# A nanobody against a STAS domain-containing protein from Nisaea

Target sequence: MTGHMLNIEIVDGILRIEVAGSLDAETAFHLDQQINARYPDATEGIVLNLNHTEFMDSAGVGFVVRLRERAKRASNSFEIIRVGGQPRRLLEQIGGISILELKGNEGDIANA

Starting nanobody, numbered sequentially like the target rather than by an antibody scheme: EVQLVESGGGLVQAGGSLRLSCVASGISLSGDILAWYRQPPGNERDWVATIIEEYTFYADSVKGRFTVSRDNAKNTLYLQMNSLEPEDTATYYCWDHDYNIWGQGTLVTVSS

Predicted complex (target, then binder):
């Protein structure tokens, strides 16, 4: 945990994104800008870490879905890790779904 | 004041089709996470389909047969159900996640 709301880095071609606090329209907007600047360097995939994401609304879900679809178009991997609490409940309510790679792996992602 | 009203349910032969509508009043559906659920007789509500922006997601049991869509100008969510099976018999509910409201439901009965 850091004092940052958003953390974006490239490690071995993987775009690693962390969101602390709320993933909503404002944070999604800022993430889109930062990702667009760095995405050409994301040659292998995307990992979205929601470990410290305490809240997510429909705009945040839209961001997650857009990011996944962007990875699919590039034939890159996409993974959401360490999702719990309200964000996990929301994603499950919308189908919790194999498309977002949350099927069967909900809860303790540290052992998956 | 704020409500979702489903319509389009009825009795249909197996292999047939129905189109359900969910009209919202008092709120705008634009930008919201919208879903269809169904409750088979004597059972819990099950997720059927979700629409977020232009992206759609489906339960495995309906994938390829059902299509969710929306018309923002008419403030209406749709569920096109094709190749209906007796197992699709249920009361179908629309849900707006952002306002956490449900419609009253519309009954679909599929006879063999």

None of these binders has been made or assayed, so every structure and binding effect described here is a prediction.

## CDR2 and the helix around target Val65

The first design makes the substitution Glu53Asn in the binder's CDR2, where the glutamate forms a salt bridge with target Arg66. This is a predicted loss against the starting design. The variant has no reliable pose, but a neutral amide cannot replace a charge pair, which is the likely cost.

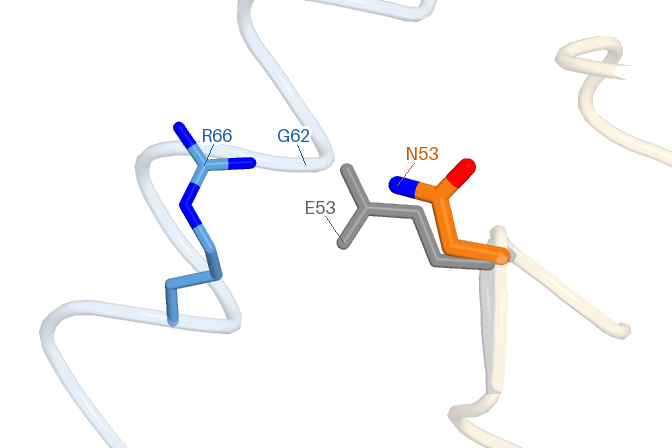
Glu53Asn laid onto the starting pose near target Gly62 and Arg66, with the old side chain gray, the new one orange and target residues blue. In every panel, a dashed line is a polar contact in that particular model; the text follows the consensus of the predictions, so the two can differ.

Next door, Ile52Phe replaces a binder side chain that rests on target Val61. The substitution is expected to hurt. Again the model cannot place the binder with confidence; a rigid ring may simply be too bulky this close to the helix.

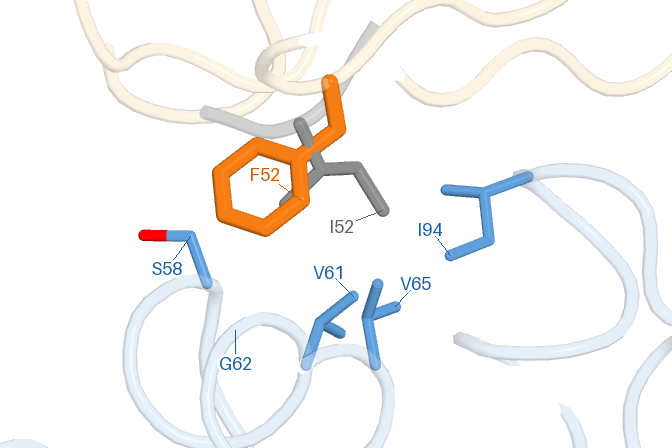
Ile52Phe with target Ser58, Val61, Gly62, Val65 and Ile94.

Binder Tyr55 lies across target Val65, Arg66 and Glu69, and the next design tries Tyr55Asp. The result is a large predicted loss, with no dependable pose to inspect. Aspartate would offer Val65 little nonpolar surface and bring a negative charge close to Glu69.

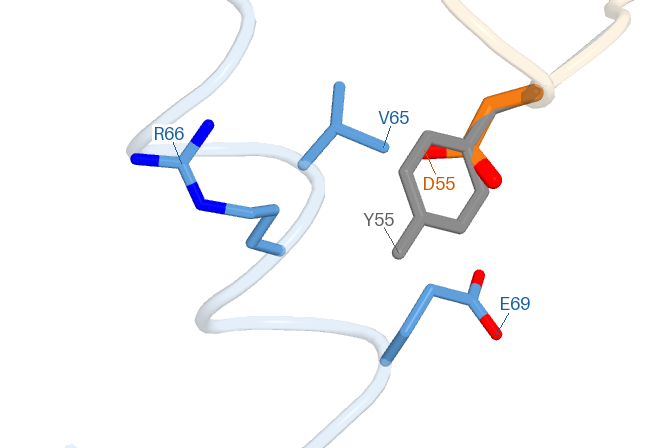
Tyr55Asp laid onto the starting pose, with target Val65, Arg66 and Glu69.

Tyr55Arg puts the opposite charge in place of the same ring. It is predicted to destabilize the complex, though less severely, and its pose is also uncertain. Arginine might pair with target Glu69, but it would also sit near Arg66. Neither charge appears to make up for the tyrosine's packing.

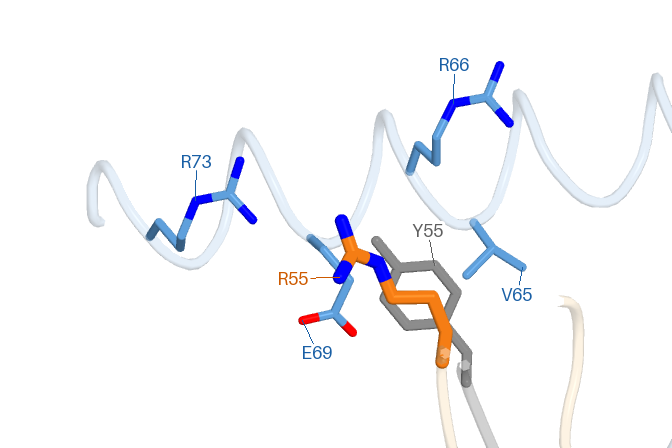
Tyr55Arg with target Val65, Arg66, Glu69 and Arg73.

## The CDR3 side of the interface

One design combines Ile52Val, at the CDR2 contact with target Val61, and Asp98Asn in CDR3, where the aspartate hydrogen-bonds to target Ser58. Together they give a predicted gain and become the running best. Val52 still touches Val61 and Asn98 still bonds to Ser58, so the contacts do not explain the improvement. A smaller side chain at 52 may fit more easily, or a neutral one at 98 may cost less to desolvate, but the two effects cannot be separated.

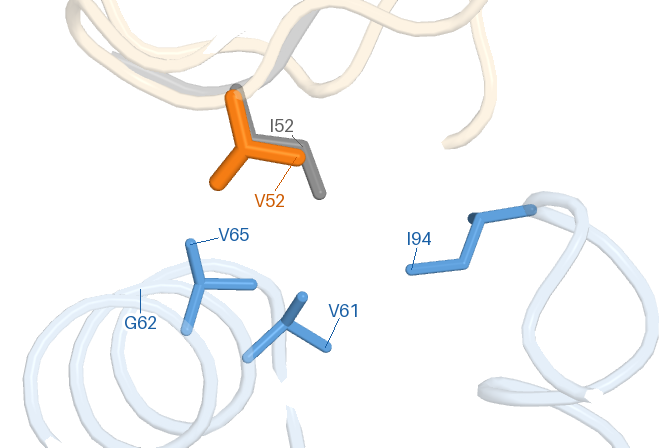
Ile52Val with target Val61, Gly62, Val65 and Ile94.

On that background, His97Val replaces a CDR3 imidazole that leans on target Leu90. This is expected to help, and it joins the running best. Val97 packs against target Ile94 instead, while binder Val52 picks up target Val65. An aliphatic side chain probably suits this hydrophobic patch better than a polar ring does.

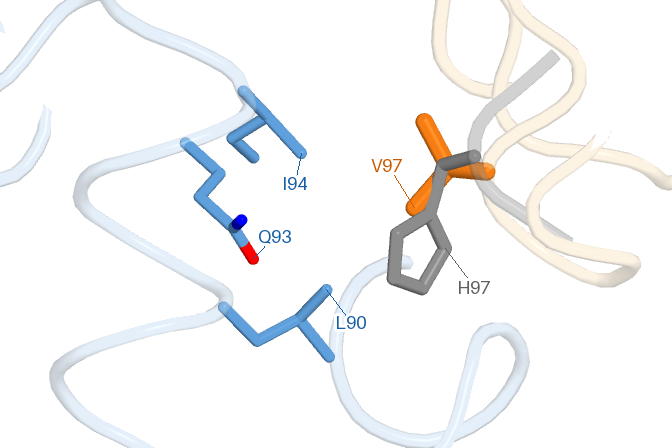
His97Val with target Leu90, Gln93 and Ile94.

## CDR2 positions 55 to 58, with CDR1

The next design pairs Gly31Ile with Phe57Asn. In the running best, Gly31 of CDR1 has no stable contact with the target, while Phe57 of CDR2 sits on target Val65 and Ile99. The pair is predicted to destabilize the complex strongly. Ile31 finds no lasting partner either, and Asn57 touches target Ser98 and Ile99 but leaves Val65. Lost hydrophobic cover is a plausible cause, although replacing a glycine could also strain CDR1.

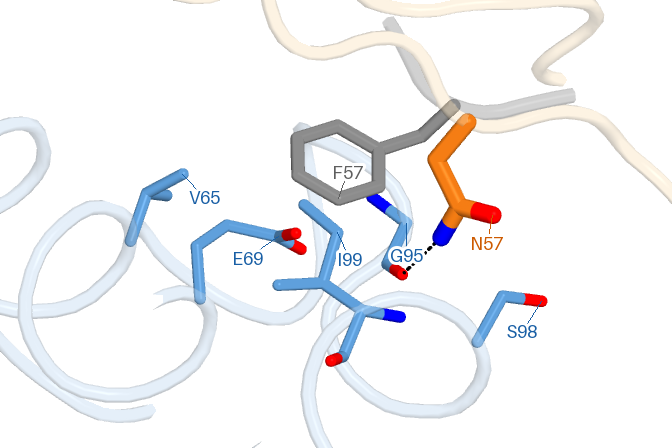
Phe57Asn with target Val65, Glu69, Gly95, Ser98 and Ile99.

Tyr55Val returns to the binder tyrosine that spans target Val65, Arg66 and Glu69. It brings a large predicted gain and is carried forward in the running best. Val55 keeps Val65 and Glu69 and lets go of Arg66, while binder Phe57 now reaches target Arg68 and Leu100 as well. A compact, uncharged side chain seems to preserve the useful packing while letting the neighboring ring settle in, so much of the benefit may arise two residues away.

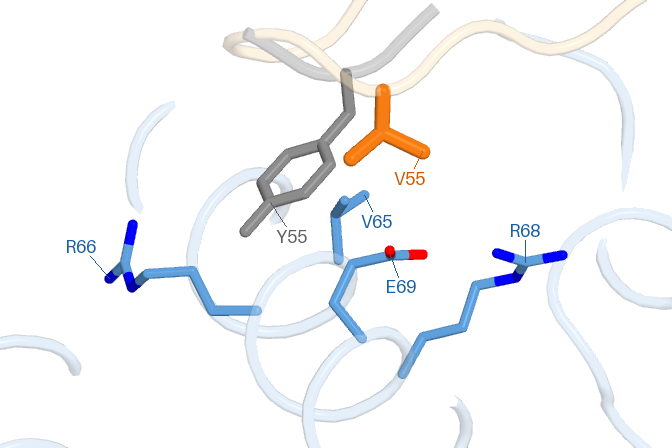
Tyr55Val with target Val65, Arg66, Arg68 and Glu69.

Ile33Met and Phe57Leu are then tried together. Ile33 of CDR1 packs against target Ser58 and Val61, and Phe57 now fills the space among target Val65, Arg68, Ile99 and Leu100. The combination is expected to hurt. Met33 keeps both of the isoleucine's partners, whereas Leu57 only grazes target Val65, Arg68, Glu69, Ile94 and Ile99. The packing looks looser, but this design alone cannot say which substitution is responsible.

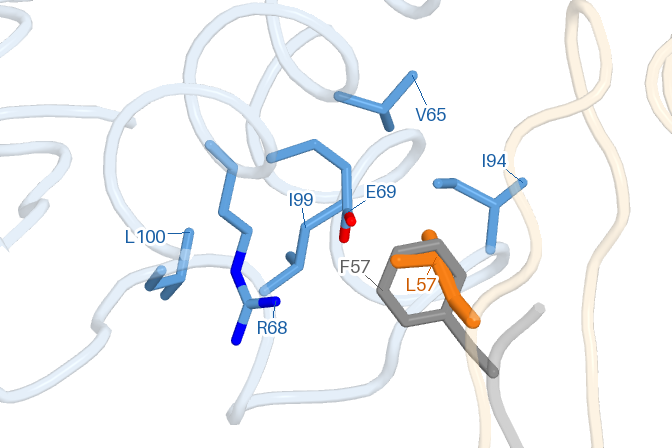
Phe57Leu with target Val65, Arg68, Glu69, Ile94, Ile99 and Leu100.

Tyr58Arg changes a binder residue that only brushes target Ile99. The outcome is a predicted loss. Arg58 hydrogen-bonds to the backbone of Ala112, the last residue of the target chain, but binder Trp47 loses target Ile99 and Phe57 loses Leu100. A bond to a presumably mobile chain end looks like a poor exchange for two hydrophobic contacts.

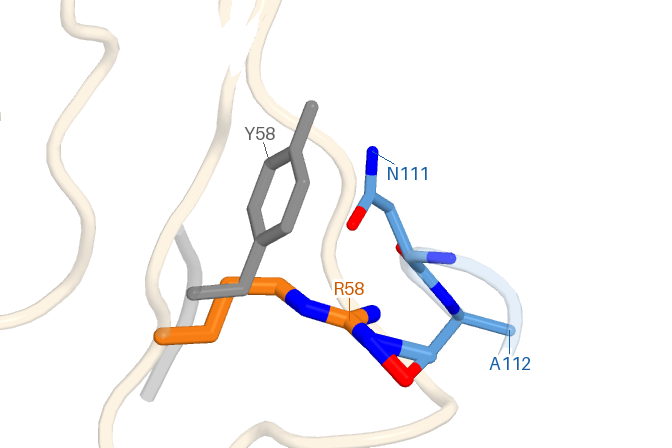
Tyr58Arg with target Asn111 and Ala112.

Phe57Leu now appears alone, replacing the ring that touches target Val65, Arg68, Ile99 and Leu100. Predicted binding is essentially unchanged, and the running best keeps its phenylalanine. Leu57 holds on to Ile99 and Leu100, which suggests that nonpolar contact with this pair matters more than aromaticity. The earlier loss with Ile33Met therefore probably comes from the methionine, alone or in combination with the leucine.

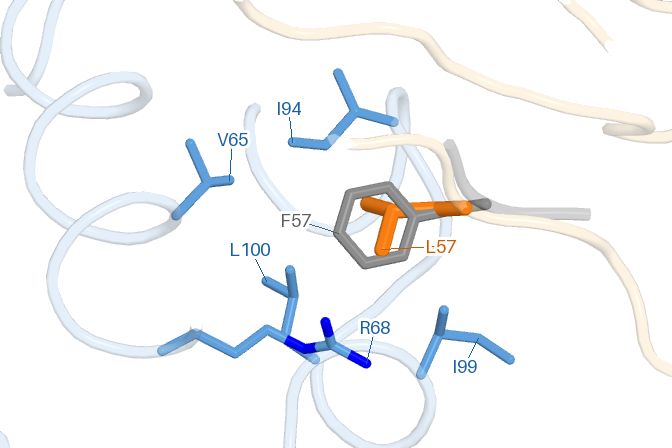
Phe57Leu with target Val65, Arg68, Ile94, Ile99 and Leu100.

## CDR3 beside target Ser58

Val97Met and Asn98His alter adjacent CDR3 residues, the valine lying on target Ile94 and the asparagine both touching and hydrogen-bonding to target Ser58. The pair makes no appreciable difference to predicted binding and is not kept. Met97 trades Ile94 for target Ser58, Val61 and Leu90, and His98 maintains the hydrogen bond. The loop may accept more than one nonpolar residue followed by a polar one, although opposing effects could also be cancelling.

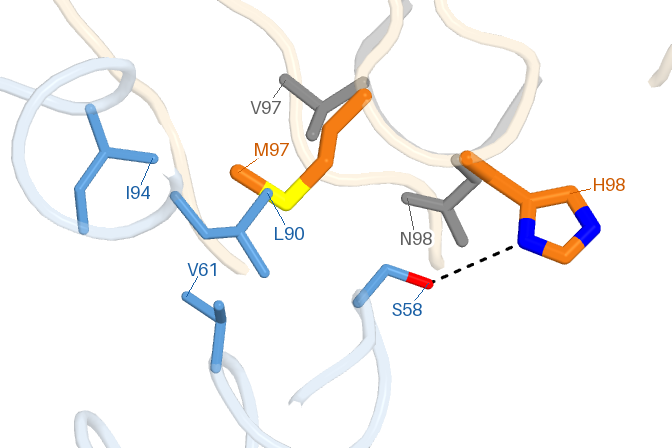
Val97Met and Asn98His with target Ser58, Val61, Leu90 and Ile94.

## The surface around target Val65, Ile94 and Ile99

Val55Met lengthens the binder side chain that rests on target Val65 and Glu69. This is expected to hurt considerably. Met55 keeps both partners and adds Arg66, just as the original tyrosine had it, and binder Phe57 loses target Arg68 and Leu100. Being hydrophobic is evidently not enough at 55: the side chain probably also has to be short for Phe57 to seat fully.

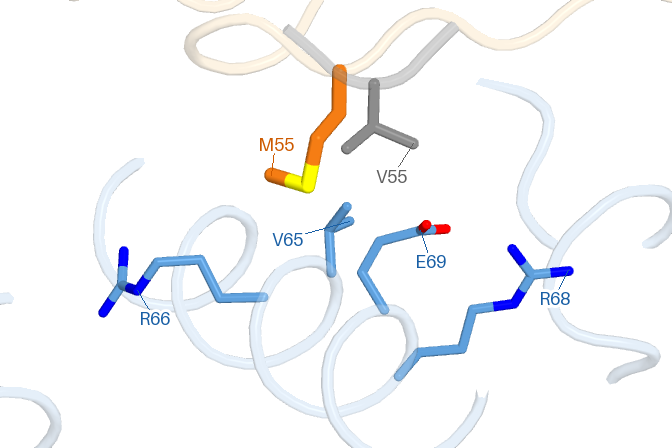
Val55Met with target Val65, Arg66, Arg68 and Glu69.

The next design combines Val52Ile and Phe57Tyr. Both original binder residues touch target Val65, and the phenylalanine also meets Arg68, Ile99 and Leu100. A large predicted loss follows. Ile52 stays on Val65, while Tyr57 keeps Val65 and Ile99 and hydrogen-bonds to target Glu69, but gives up Arg68 and Leu100. The hydroxyl may draw the ring out of position, though added bulk at 52 could contribute too.

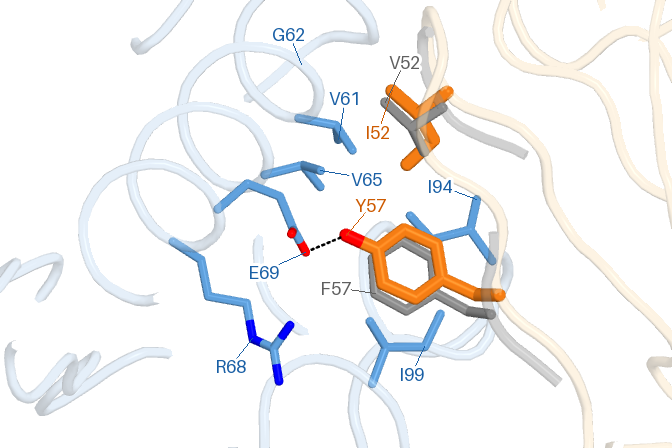
Phe57Tyr and Val52Ile with target Val61, Gly62, Val65, Arg68, Glu69, Ile94 and Ile99.

Ile33Leu changes the CDR1 contact with target Ser58 and Val61, and the accompanying Phe57Ala removes the ring from its site beside target Ile99 and Leu100. Together they are predicted to destabilize the complex greatly. The binder shifts on the target, with Leu33 adding Ile94 to its contacts and Ala57 reaching only Ile99. A methyl group likely leaves the site underfilled, but the leucine's share of the loss is unknown.

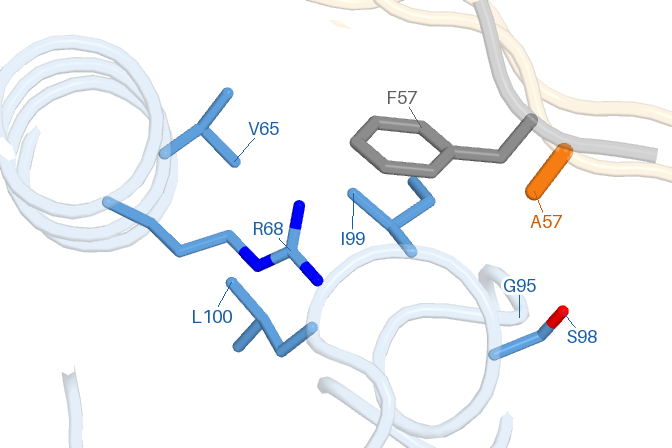
Phe57Ala with target Val65, Arg68, Gly95, Ser98, Ile99 and Leu100.

Val55Lys and Phe57Met together replace the binder valine on target Val65 and Glu69 and the ring spanning target Val65, Arg68, Ile99 and Leu100. The predicted loss is large. Lys55 forms a salt bridge with Glu69 but leaves Val65, Met57 retains only Ile99, and framework Trp47 of the binder loses its own contact with Ile99. Whichever substitution dominates, an exposed charge pair apparently cannot pay for so much lost packing.

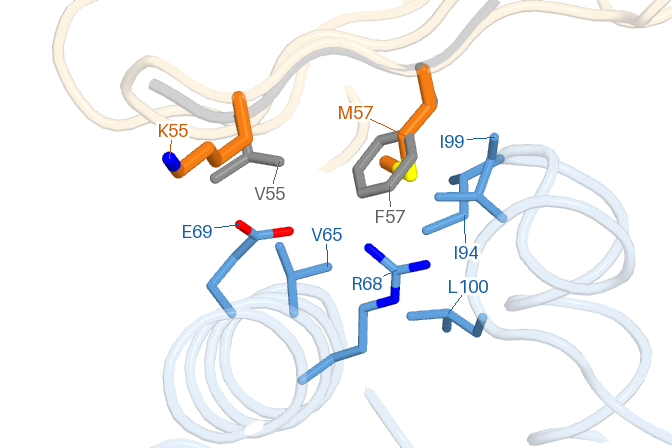
Phe57Met and Val55Lys with target Val65, Arg68, Glu69, Ile94, Ile99 and Leu100.

Phe57Tyr by itself adds just a hydroxyl to the ring bounded by target Val65, Arg68, Ile99 and Leu100. It is expected to hurt badly. Tyr57 again keeps Val65 and Ile99 while losing Arg68 and Leu100, this time without a bond to Glu69. The site seems unable to accommodate a polar tip on the ring, and this substitution could by itself account for the loss seen alongside Val52Ile.

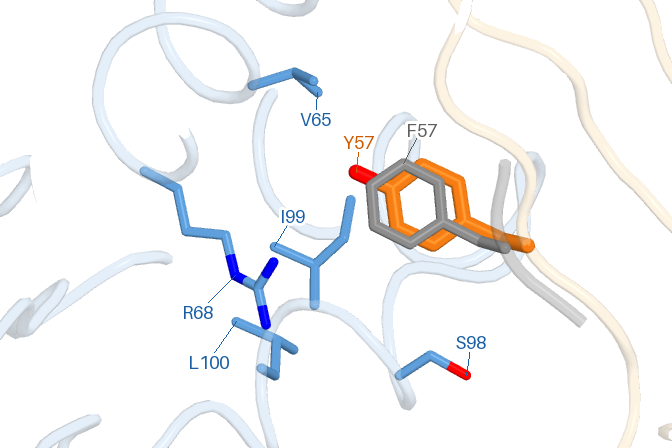
Phe57Tyr with target Val65, Arg68, Ser98, Ile99 and Leu100.

Ile33Val and Asn98Ala shorten two binder side chains that meet target Ser58; the isoleucine also touches target Val61, and the asparagine supplies a hydrogen bond. The design is a predicted loss. Val33 keeps its partners and adds target Ile94, but Ala98 hardly reaches Ser58 and has no side-chain group to bond with it. Farther off, binder Trp47 loses target Ile99 and Phe57 loses Leu100. The missing hydrogen bond is a reasonable suspect, though neither substitution is tested alone.

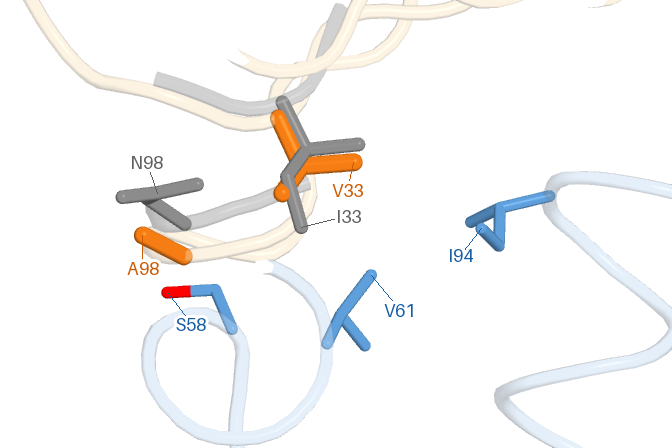
Ile33Val and Asn98Ala with target Ser58, Val61 and Ile94.

Phe57Asn, now without a partner substitution, puts a small amide where the ring contacts target Val65, Arg68, Ile99 and Leu100. It is predicted to destabilize the complex markedly. Asn57 touches Ile99 and hydrogen-bonds to the backbone of target Gly95, while binder Trp47 loses both its contact with Ile99 and its hydrogen bond to the Ile94 backbone. A polar residue here seems to leave the hydrophobic site unfilled and unsettle the neighboring framework contacts as well.

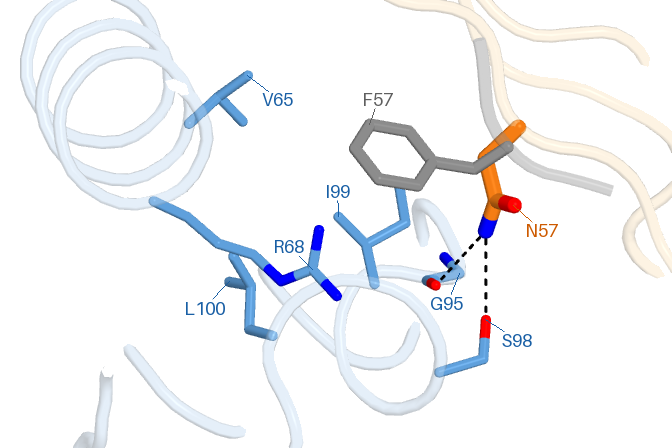
Phe57Asn with target Val65, Arg68, Gly95, Ser98, Ile99 and Leu100.

## The interface as a whole

The best design overall carries Ile52Val, Tyr55Val, His97Val and Asp98Asn. It has a confidently modelled interface and represents a large predicted gain over the starting nanobody.

Its sequence: EVQLVESGGGLVQAGGSLRLSCVASGISLSGDILAWYRQPPGNERDWVATIVEEVTFYADSVKGRFTVSRDNAKNTLYLQMNSLEPEDTATYYCWDVNYNIWGQGTLVTVSS

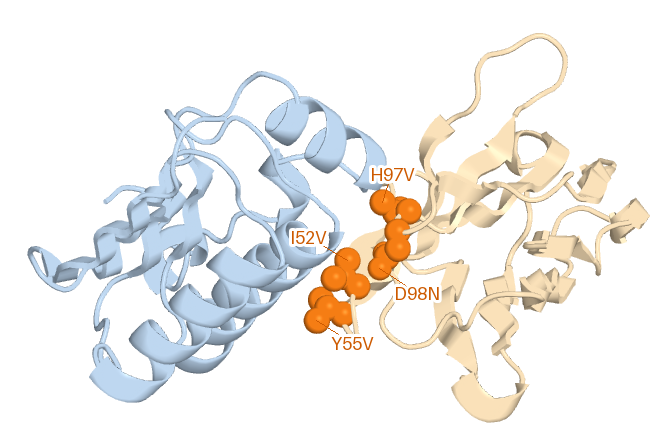
The final complex, with the target pale blue, the binder pale orange and side chains that differ from the start shown as orange spheres.

The predictions favor a binder that covers the target's Val61, Val65, Ile94, Ile99 and Leu100 with closely fitting nonpolar side chains. In CDR2, that means phenylalanine at 57, with leucine a comparable alternative, and a compact valine at 55 that appears to let the ring reach target Arg68 and Leu100. Small aliphatic residues also suit binder positions 52 and 97, and isoleucine remains the best-supported choice at 33.

Around this core, the favored design keeps binder Glu53 paired with target Arg66 and a hydrogen-bonding residue such as asparagine at 98, facing target Ser58. Binder Tyr37, Trp47, Thr50 and Trp95 hold the target's Gln93 to Gly95 stretch through packing and hydrogen bonds to its backbone, although they are never varied here.

The predictions argue against an aromatic ring at 52, a neutral amide at 53, long or charged side chains at 55, polar groups at 57 and arginine at 58. On this surface, a new hydrogen bond or salt bridge is not expected to help when it comes at the expense of packing against target Val65, Ile99 and Leu100.